# Substitutions in a nanobody against a DUF3906 protein

The nanobody covers a surface made of part of a helix, the loop that follows it and neighbouring strands, where charged and hydrophobic side chains lie together. The target is a DUF3906 domain-containing protein from Bacillales.

Target sequence: MQRFLFEYEIISSGISREHSIVAKDEADAKNVAVERIADMEFTDVEDIKLGRLVKAIELKDTYYECEGCT

Starting nanobody: QVQLVESGGGLVQAGDSLRLSCAASGRIDSLHVLGWFRQAPGKERERVASIYWEDGETDYADSVKGRFTISRDNAKRTLYLQMNTLKPEDTAVYYCAASDEDGVRYWGQGTQVTVSS

Computed backbone of the complex, before any changes:
Amino acid sequence: MQRFLFEYEIISSGISREHSIVAKDEADAKNVAVERIADMEFTDVEDIKLGRLVKAIELKDTYYECEGCT
Amino acid sequence: QVQLVESGGGLVQAGDSLRLSCAASGRIDSLHVLGWFRQAPGKERERVASIYWEDGETDYADSVKGRFTISRDNAKRTLYLQMNTLKPEDTAVYYCAASDEDGVRYWGQGTQVTVSS
């Protein structure tokens, strides 16, 4: 299981934000992202414009990207 | 496991002000967005105003901009809607609403606002 961070825009307000989806892979995350974002934003799926995938993170609570190291 | 309870509705005259309150309880620190919706008889429910839990960014429906103000009191765990310059078109049941970061939606029971001319 991984956490996938997506950009999105709320069409009606023009607000842009990011949200993560926990799924087994990116394809699963994209399949559910718009509906879950719409629920989280308390709006309709047609009001959500899904953007790019920013990052994928493993759920082991360990983040192995080198943060502040050489 | 968030509960929302509205209060402050009533009958007022056009031009009056009214403040709605929404008491939130439970795991409110996981909330993403809170807001007010309204539904008039024979119409679809519409968003009135929203506020983000984390950064306090607000958004308003065009029909209420400049007249309504959404706010939050962190200490009291209470959401407010200050409604100024009320019009008969504002007559509706007003619902407090919120979503958490997992997309779970929460609704209050609603409070009636009636604006007479």

All structures and outcomes here are computed predictions, and none is measured in a lab. Numbering is sequential along each chain, not by an antibody scheme. Substitutions are made in the binding loops (CDR1 to CDR3) of the working design, the best nanobody so far.

## Arg105→Met

Q: In CDR3, Arg105 forms a salt bridge with target Asp39, packs against Asp39 and Phe42, and hydrogen-bonds to the target backbone at Ala38 and Thr43. What does methionine do here?

A: Computed binding goes up, and Met105 joins the working design. It gives up the polar bonds but keeps the packing, suggesting that a flexible, nonpolar chain suits this spot. Elsewhere, binder His32 gains a hydrogen bond to target Tyr8, binder Val33 shifts from target Glu41 to Phe42, and binder Asp59 from target Ser13 to Ile15.

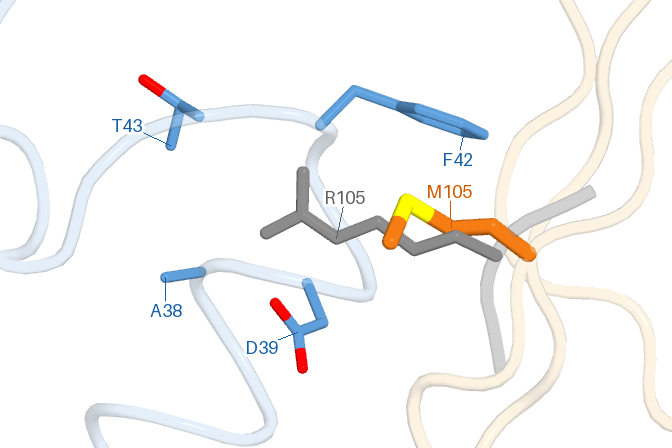
Arg105→Met, with the old side chain gray, the new one orange, and target Ala38, Asp39, Phe42 and Thr43 blue. Dashes in these pictures mark polar contacts in a single prediction; the description keeps to bonds found in a majority of the models.

## Ala97→Ser and Asp102→Glu

Q: In CDR3, Ala97 lies against target Phe42, and Asp102 makes a backbone hydrogen bond to target Arg36. How does this pair fare?

A: The design is a far poorer predicted binder and cannot be placed reliably on the target. A hydroxyl beside the target's Phe42 ring may be unfavorable, but either substitution could be responsible.

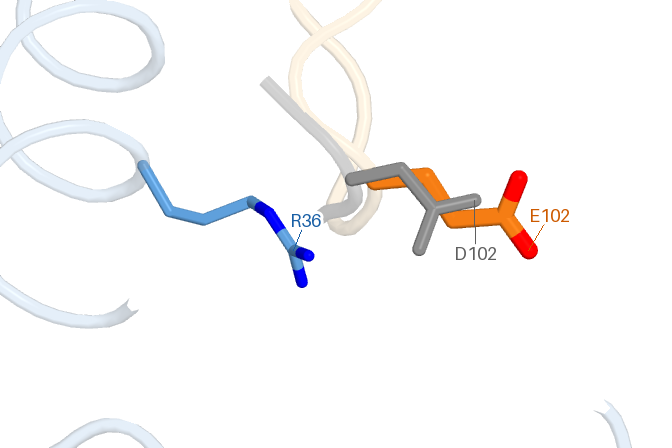
Asp102→Glu near target Arg36, overlaid on the earlier pose.

## His32→Asn and Ser99→Asn

Q: His32 in CDR1 hydrogen-bonds to target Tyr8 and Glu41 and touches Met40. Ser99 in CDR3 bonds to the backbone of target Met40 and packs against Met40 and Phe42. What if both become asparagine?

A: By the model, binding is much less likely. The nanobody sits differently, with Asn32 bonding to target Asp39, and Asn99 bonding to that residue's backbone and touching target Phe42. The amides apparently cannot reproduce the original network, though their separate effects are unknown.

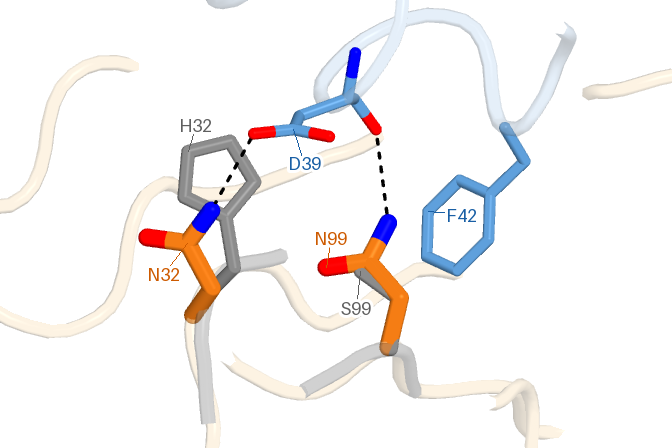
His32→Asn and Ser99→Asn with target Asp39 and Phe42, the old binder overlaid on the new pose.

## Tyr52→His

Q: Tyr52 in CDR2 rests against target Ile15, Arg17 and Glu41 and hydrogen-bonds to Glu41. How does histidine compare?

A: It is far inferior by the score, and no dependable pose emerges. The smaller, more polar ring probably cannot both cover target Ile15 and reach Glu41.

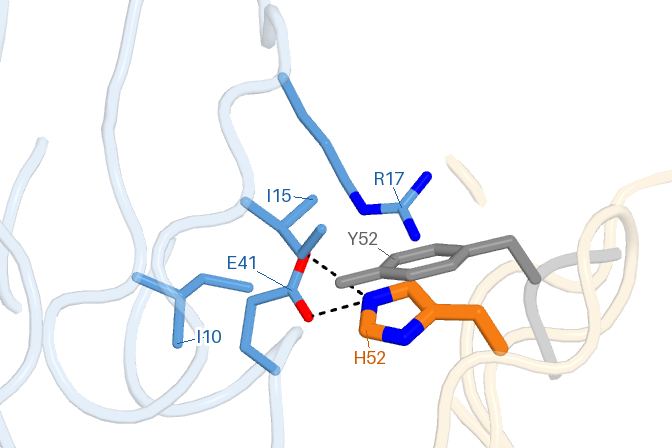
Tyr52→His with target Ile10, Ile15, Arg17 and Glu41.

## Tyr52→Trp

Q: What happens when tryptophan replaces Tyr52 against target Ile15, Arg17 and Glu41?

A: Computed binding drops sharply, leaving the placement uncertain. Tryptophan is aromatic too, but its bulk and lack of a hydroxyl may suit this site poorly.

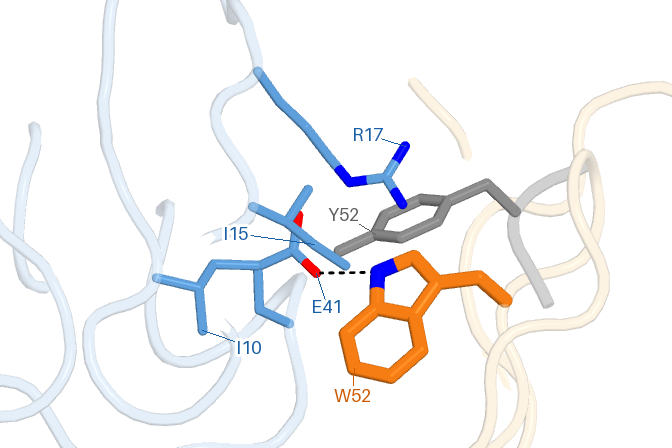
Tyr52→Trp with target Ile10, Ile15, Arg17 and Glu41.

## Tyr52→His and Asp102→Gly

Q: Tyr52 bonds to target Glu41, and Asp102 has its backbone bond to target Arg36. What follows from pairing histidine with glycine?

A: This is a much poorer predicted binder, with no trustworthy pose. His52 alone already causes a large loss, and glycine's flexibility does not rescue it.

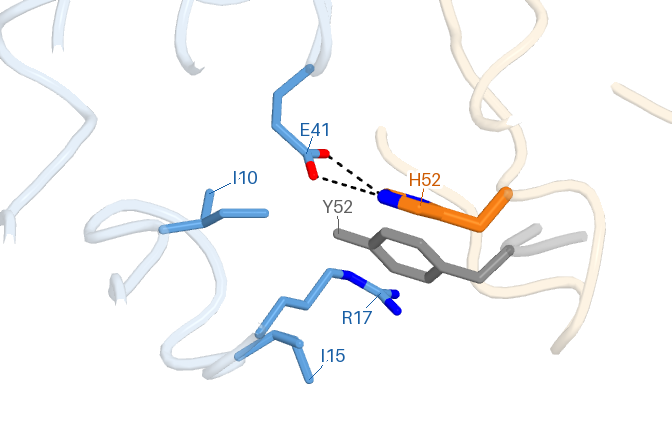
Tyr52→His from this pair, with target Ile10, Ile15, Arg17 and Glu41.

## Met105→Val

Q: Met105 lies along target Asp39 and Phe42. How does valine, another nonpolar residue, perform?

A: Computed binding falls a long way. Val105 touches target Phe42 but not Asp39, and binder Asp59 loses contact with target Ile15. The position seems to need reach as well as nonpolar character, and valine is short and branched.

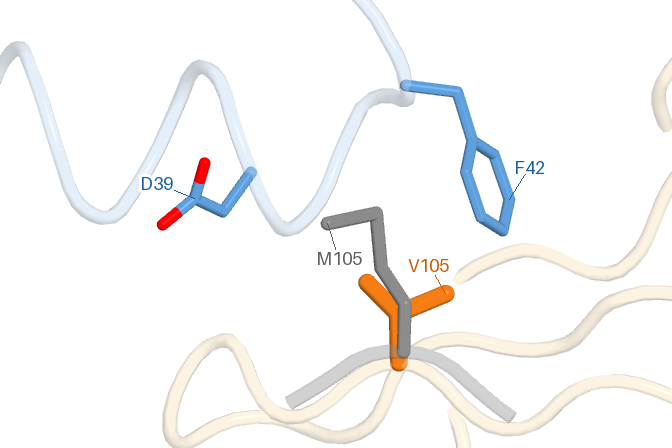
Met105→Val with target Asp39 and Phe42.

## Val33→Pro and Tyr52→His

Q: Val33 in CDR1 touches target Phe42, while Tyr52 covers target Ile15, Arg17 and Glu41. What is the effect of changing both?

A: The model finds this design far less likely to bind and offers no reliable pose. Proline could distort CDR1, but His52 is enough to account for a large loss.

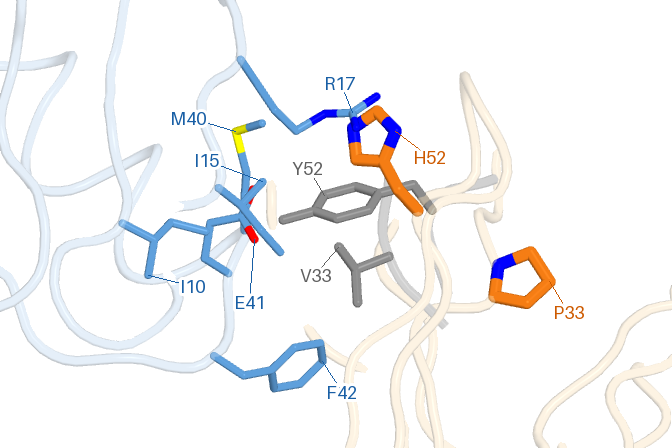
Val33→Pro and Tyr52→His overlaid on the earlier pose, near target Ile15, Arg17, Glu41 and Phe42.

## Ile28→Glu and Ser50→Met

Q: Neither Ile28 in CDR1 nor Ser50 in CDR2 touches the target consistently. What comes of replacing them?

A: The result is a better predicted binder, and both substitutions enter the working design. Met50 reaches target Phe42, while Glu28 makes no lasting contact. Added nonpolar packing around the ring is a plausible reason, although neither substitution is tested alone.

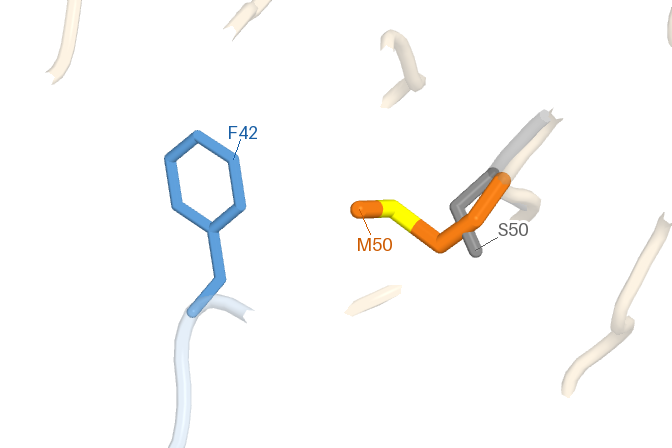
Ser50→Met with target Phe42.

## Val104→Thr

Q: Val104 in CDR3 has no regular partner on the target. What does threonine change?

A: Computed binding stays about level, and the working design keeps valine. Thr104 also finds no partner, which probably explains why this similarly shaped but polar residue matters little.

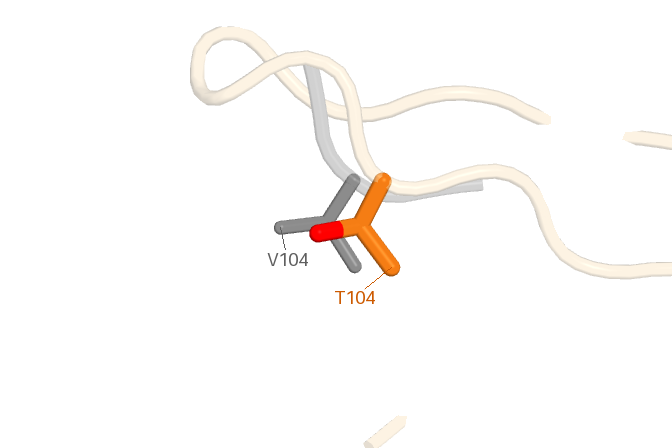
Val104→Thr, with no target residue near enough to draw.

## Met50→Ser and Tyr52→Phe

Q: Met50 contacts target Phe42, and Tyr52 hydrogen-bonds to target Glu41. How does the design fare with serine and phenylalanine?

A: By the score it is greatly inferior, and its pose is unresolved. Shortening residue 50 and removing the hydroxyl of residue 52 could each cost a contact.

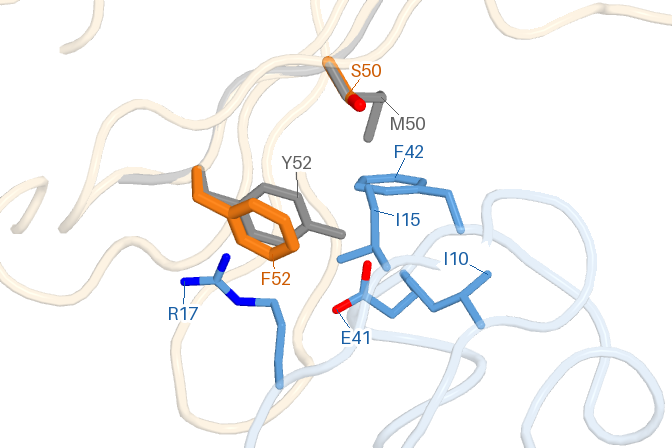
Met50→Ser and Tyr52→Phe overlaid on the earlier pose, near target Ile15, Arg17, Glu41 and Phe42.

## Tyr52→Phe and Ser99→Glu

Q: Tyr52 bonds to target Glu41, and Ser99 fits against target Met40 and Phe42. What does this combination do?

A: Computed binding goes down steeply, with no convincing placement. Besides the lost tyrosine hydroxyl, a larger, negative side chain near the target's acidic helix may contribute.

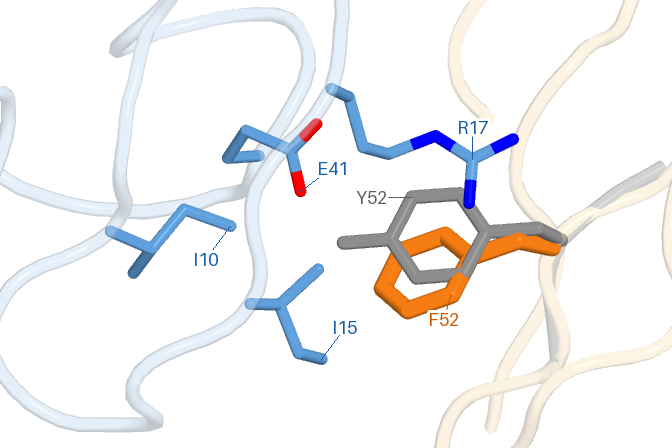
Tyr52→Phe overlaid on the earlier pose, with target Ile10, Ile15, Arg17 and Glu41.

## Ala98→Phe and Asp102→Gln

Q: In the working design's CDR3, Ala98 just grazes target Phe42, and Asp102 only brushes target Arg36. How do larger residues compare?

A: They make a much poorer predicted binder, whose position is uncertain. Such faint contacts do not explain the loss, though phenylalanine might crowd the base of the loop.

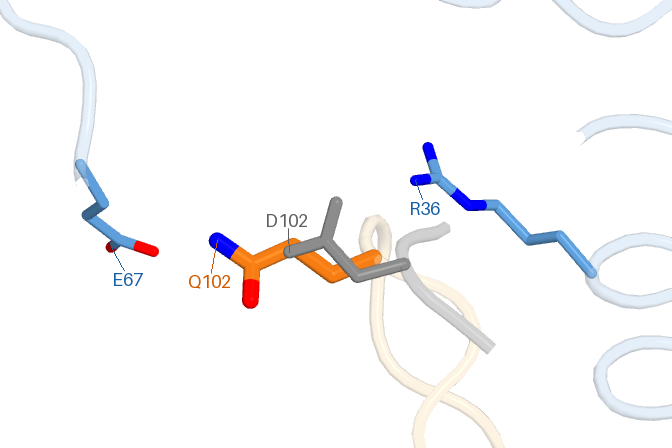
Asp102→Gln overlaid on the earlier pose, with target Arg36 and Glu67.

## Tyr52→Phe

Q: Tyr52 packs against target Ile15 and Arg17 and bonds to Glu41. What if only its hydroxyl is removed?

A: Binding becomes far less likely by the model, which settles on no clear pose. This points to the hydrogen bond with target Glu41 as important, and could explain the losses in both earlier Phe52 designs.

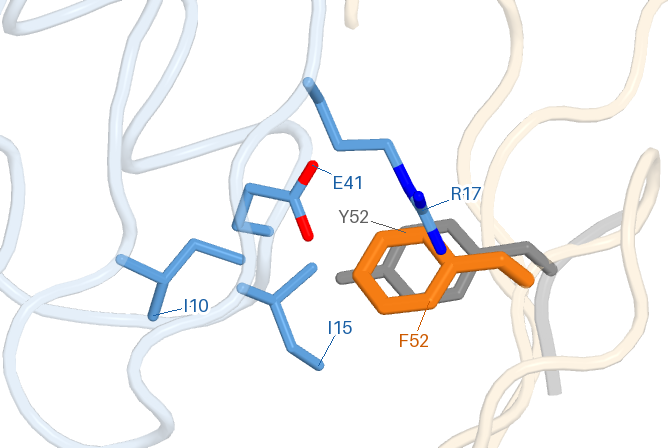
Tyr52→Phe with target Ile10, Ile15, Arg17 and Glu41.

## Glu101→Thr and Asp102→Trp

Q: In CDR3, Glu101 makes a backbone hydrogen bond to target His19, and Asp102 lightly touches target Arg36. What happens when both acids are replaced?

A: The design is superior by the score and becomes the working design. Thr101 keeps the backbone bond, packs against target His19 and Gly68, and bonds to the backbone of target Glu67. Trp102 lies against target Glu65 and Glu67. Broader contact and less negative charge near these glutamates may both help, but each substitution's share is unknown.

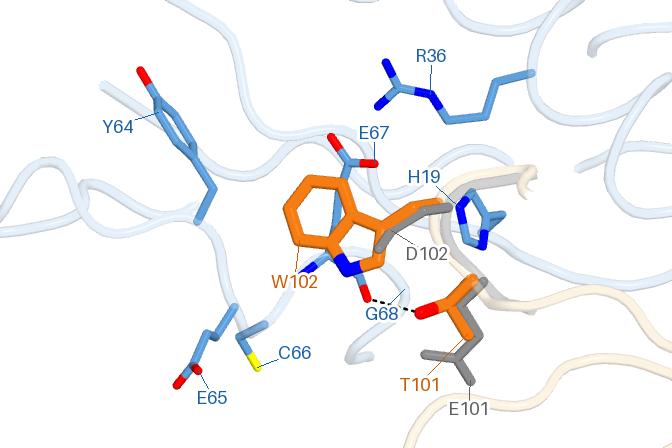
Glu101→Thr and Asp102→Trp near target His19, Arg36, Glu65, Glu67 and Gly68.

## Tyr52→Asp

Q: Tyr52 touches target Ile15, Glu41 and the positively charged Arg17. How does aspartate fare there?

A: Computed binding drops heavily, and no reliable pose results. Aspartate could in principle pair with target Arg17, but it lacks a ring for packing and may repel target Glu41.

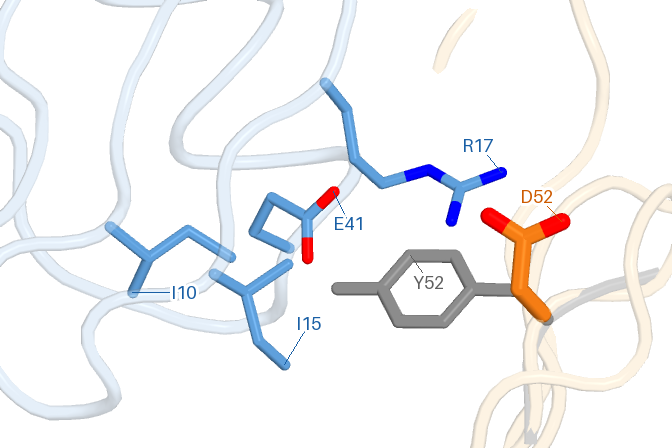
Tyr52→Asp overlaid on the earlier pose, with target Ile10, Ile15, Arg17 and Glu41.

## What this target wants from a binder

The best design carries Ile28→Glu, Ser50→Met, Glu101→Thr, Asp102→Trp and Arg105→Met. It is a far better predicted binder than the start, with a confidently modelled interface.

Final nanobody: QVQLVESGGGLVQAGDSLRLSCAASGREDSLHVLGWFRQAPGKERERVAMIYWEDGETDYADSVKGRFTISRDNAKRTLYLQMNTLKPEDTAVYYCAASDTWGVMYWGQGTQVTVSS

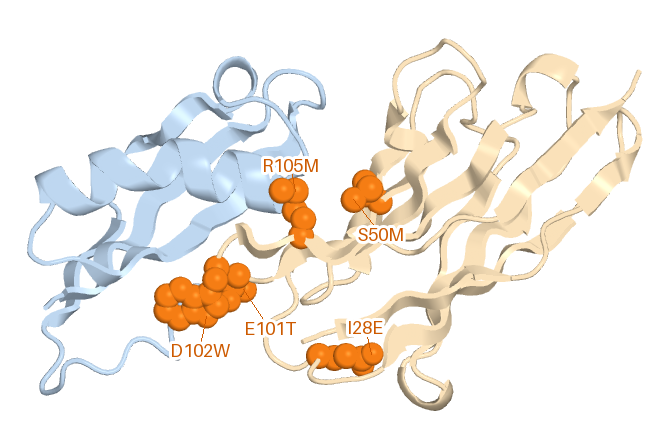
The final complex, with the target pale blue, the binder pale orange and the substituted side chains as orange spheres.

The predictions favor a largely nonpolar pocket around target Phe42, formed by binder Val33, Phe37, Met50, Ala97, Met105 and Trp107. At binder position 105, long, uncharged methionine does better than arginine or valine. At binder position 52 they favor tyrosine, apparently for both its ring and its hydroxyl, over histidine, tryptophan, phenylalanine and aspartate.

Polar contacts surround this core. Binder His32 bonds to target Tyr8 and Glu41, and the binder's small Ser99 to the backbone of target Met40. Binder Asp55 and Glu57, never varied, form salt bridges with target Arg17. Near target Glu65 and Glu67, the neutral binder pair Thr101 and Trp102 is preferred to two acids.

By these predictions, a binder should avoid replacing Tyr52, putting a short branched residue at 105, or changing both His32 and Ser99 to asparagine. Larger or more polar residues at binder positions 97 to 99 also look risky, though that evidence comes only from paired substitutions.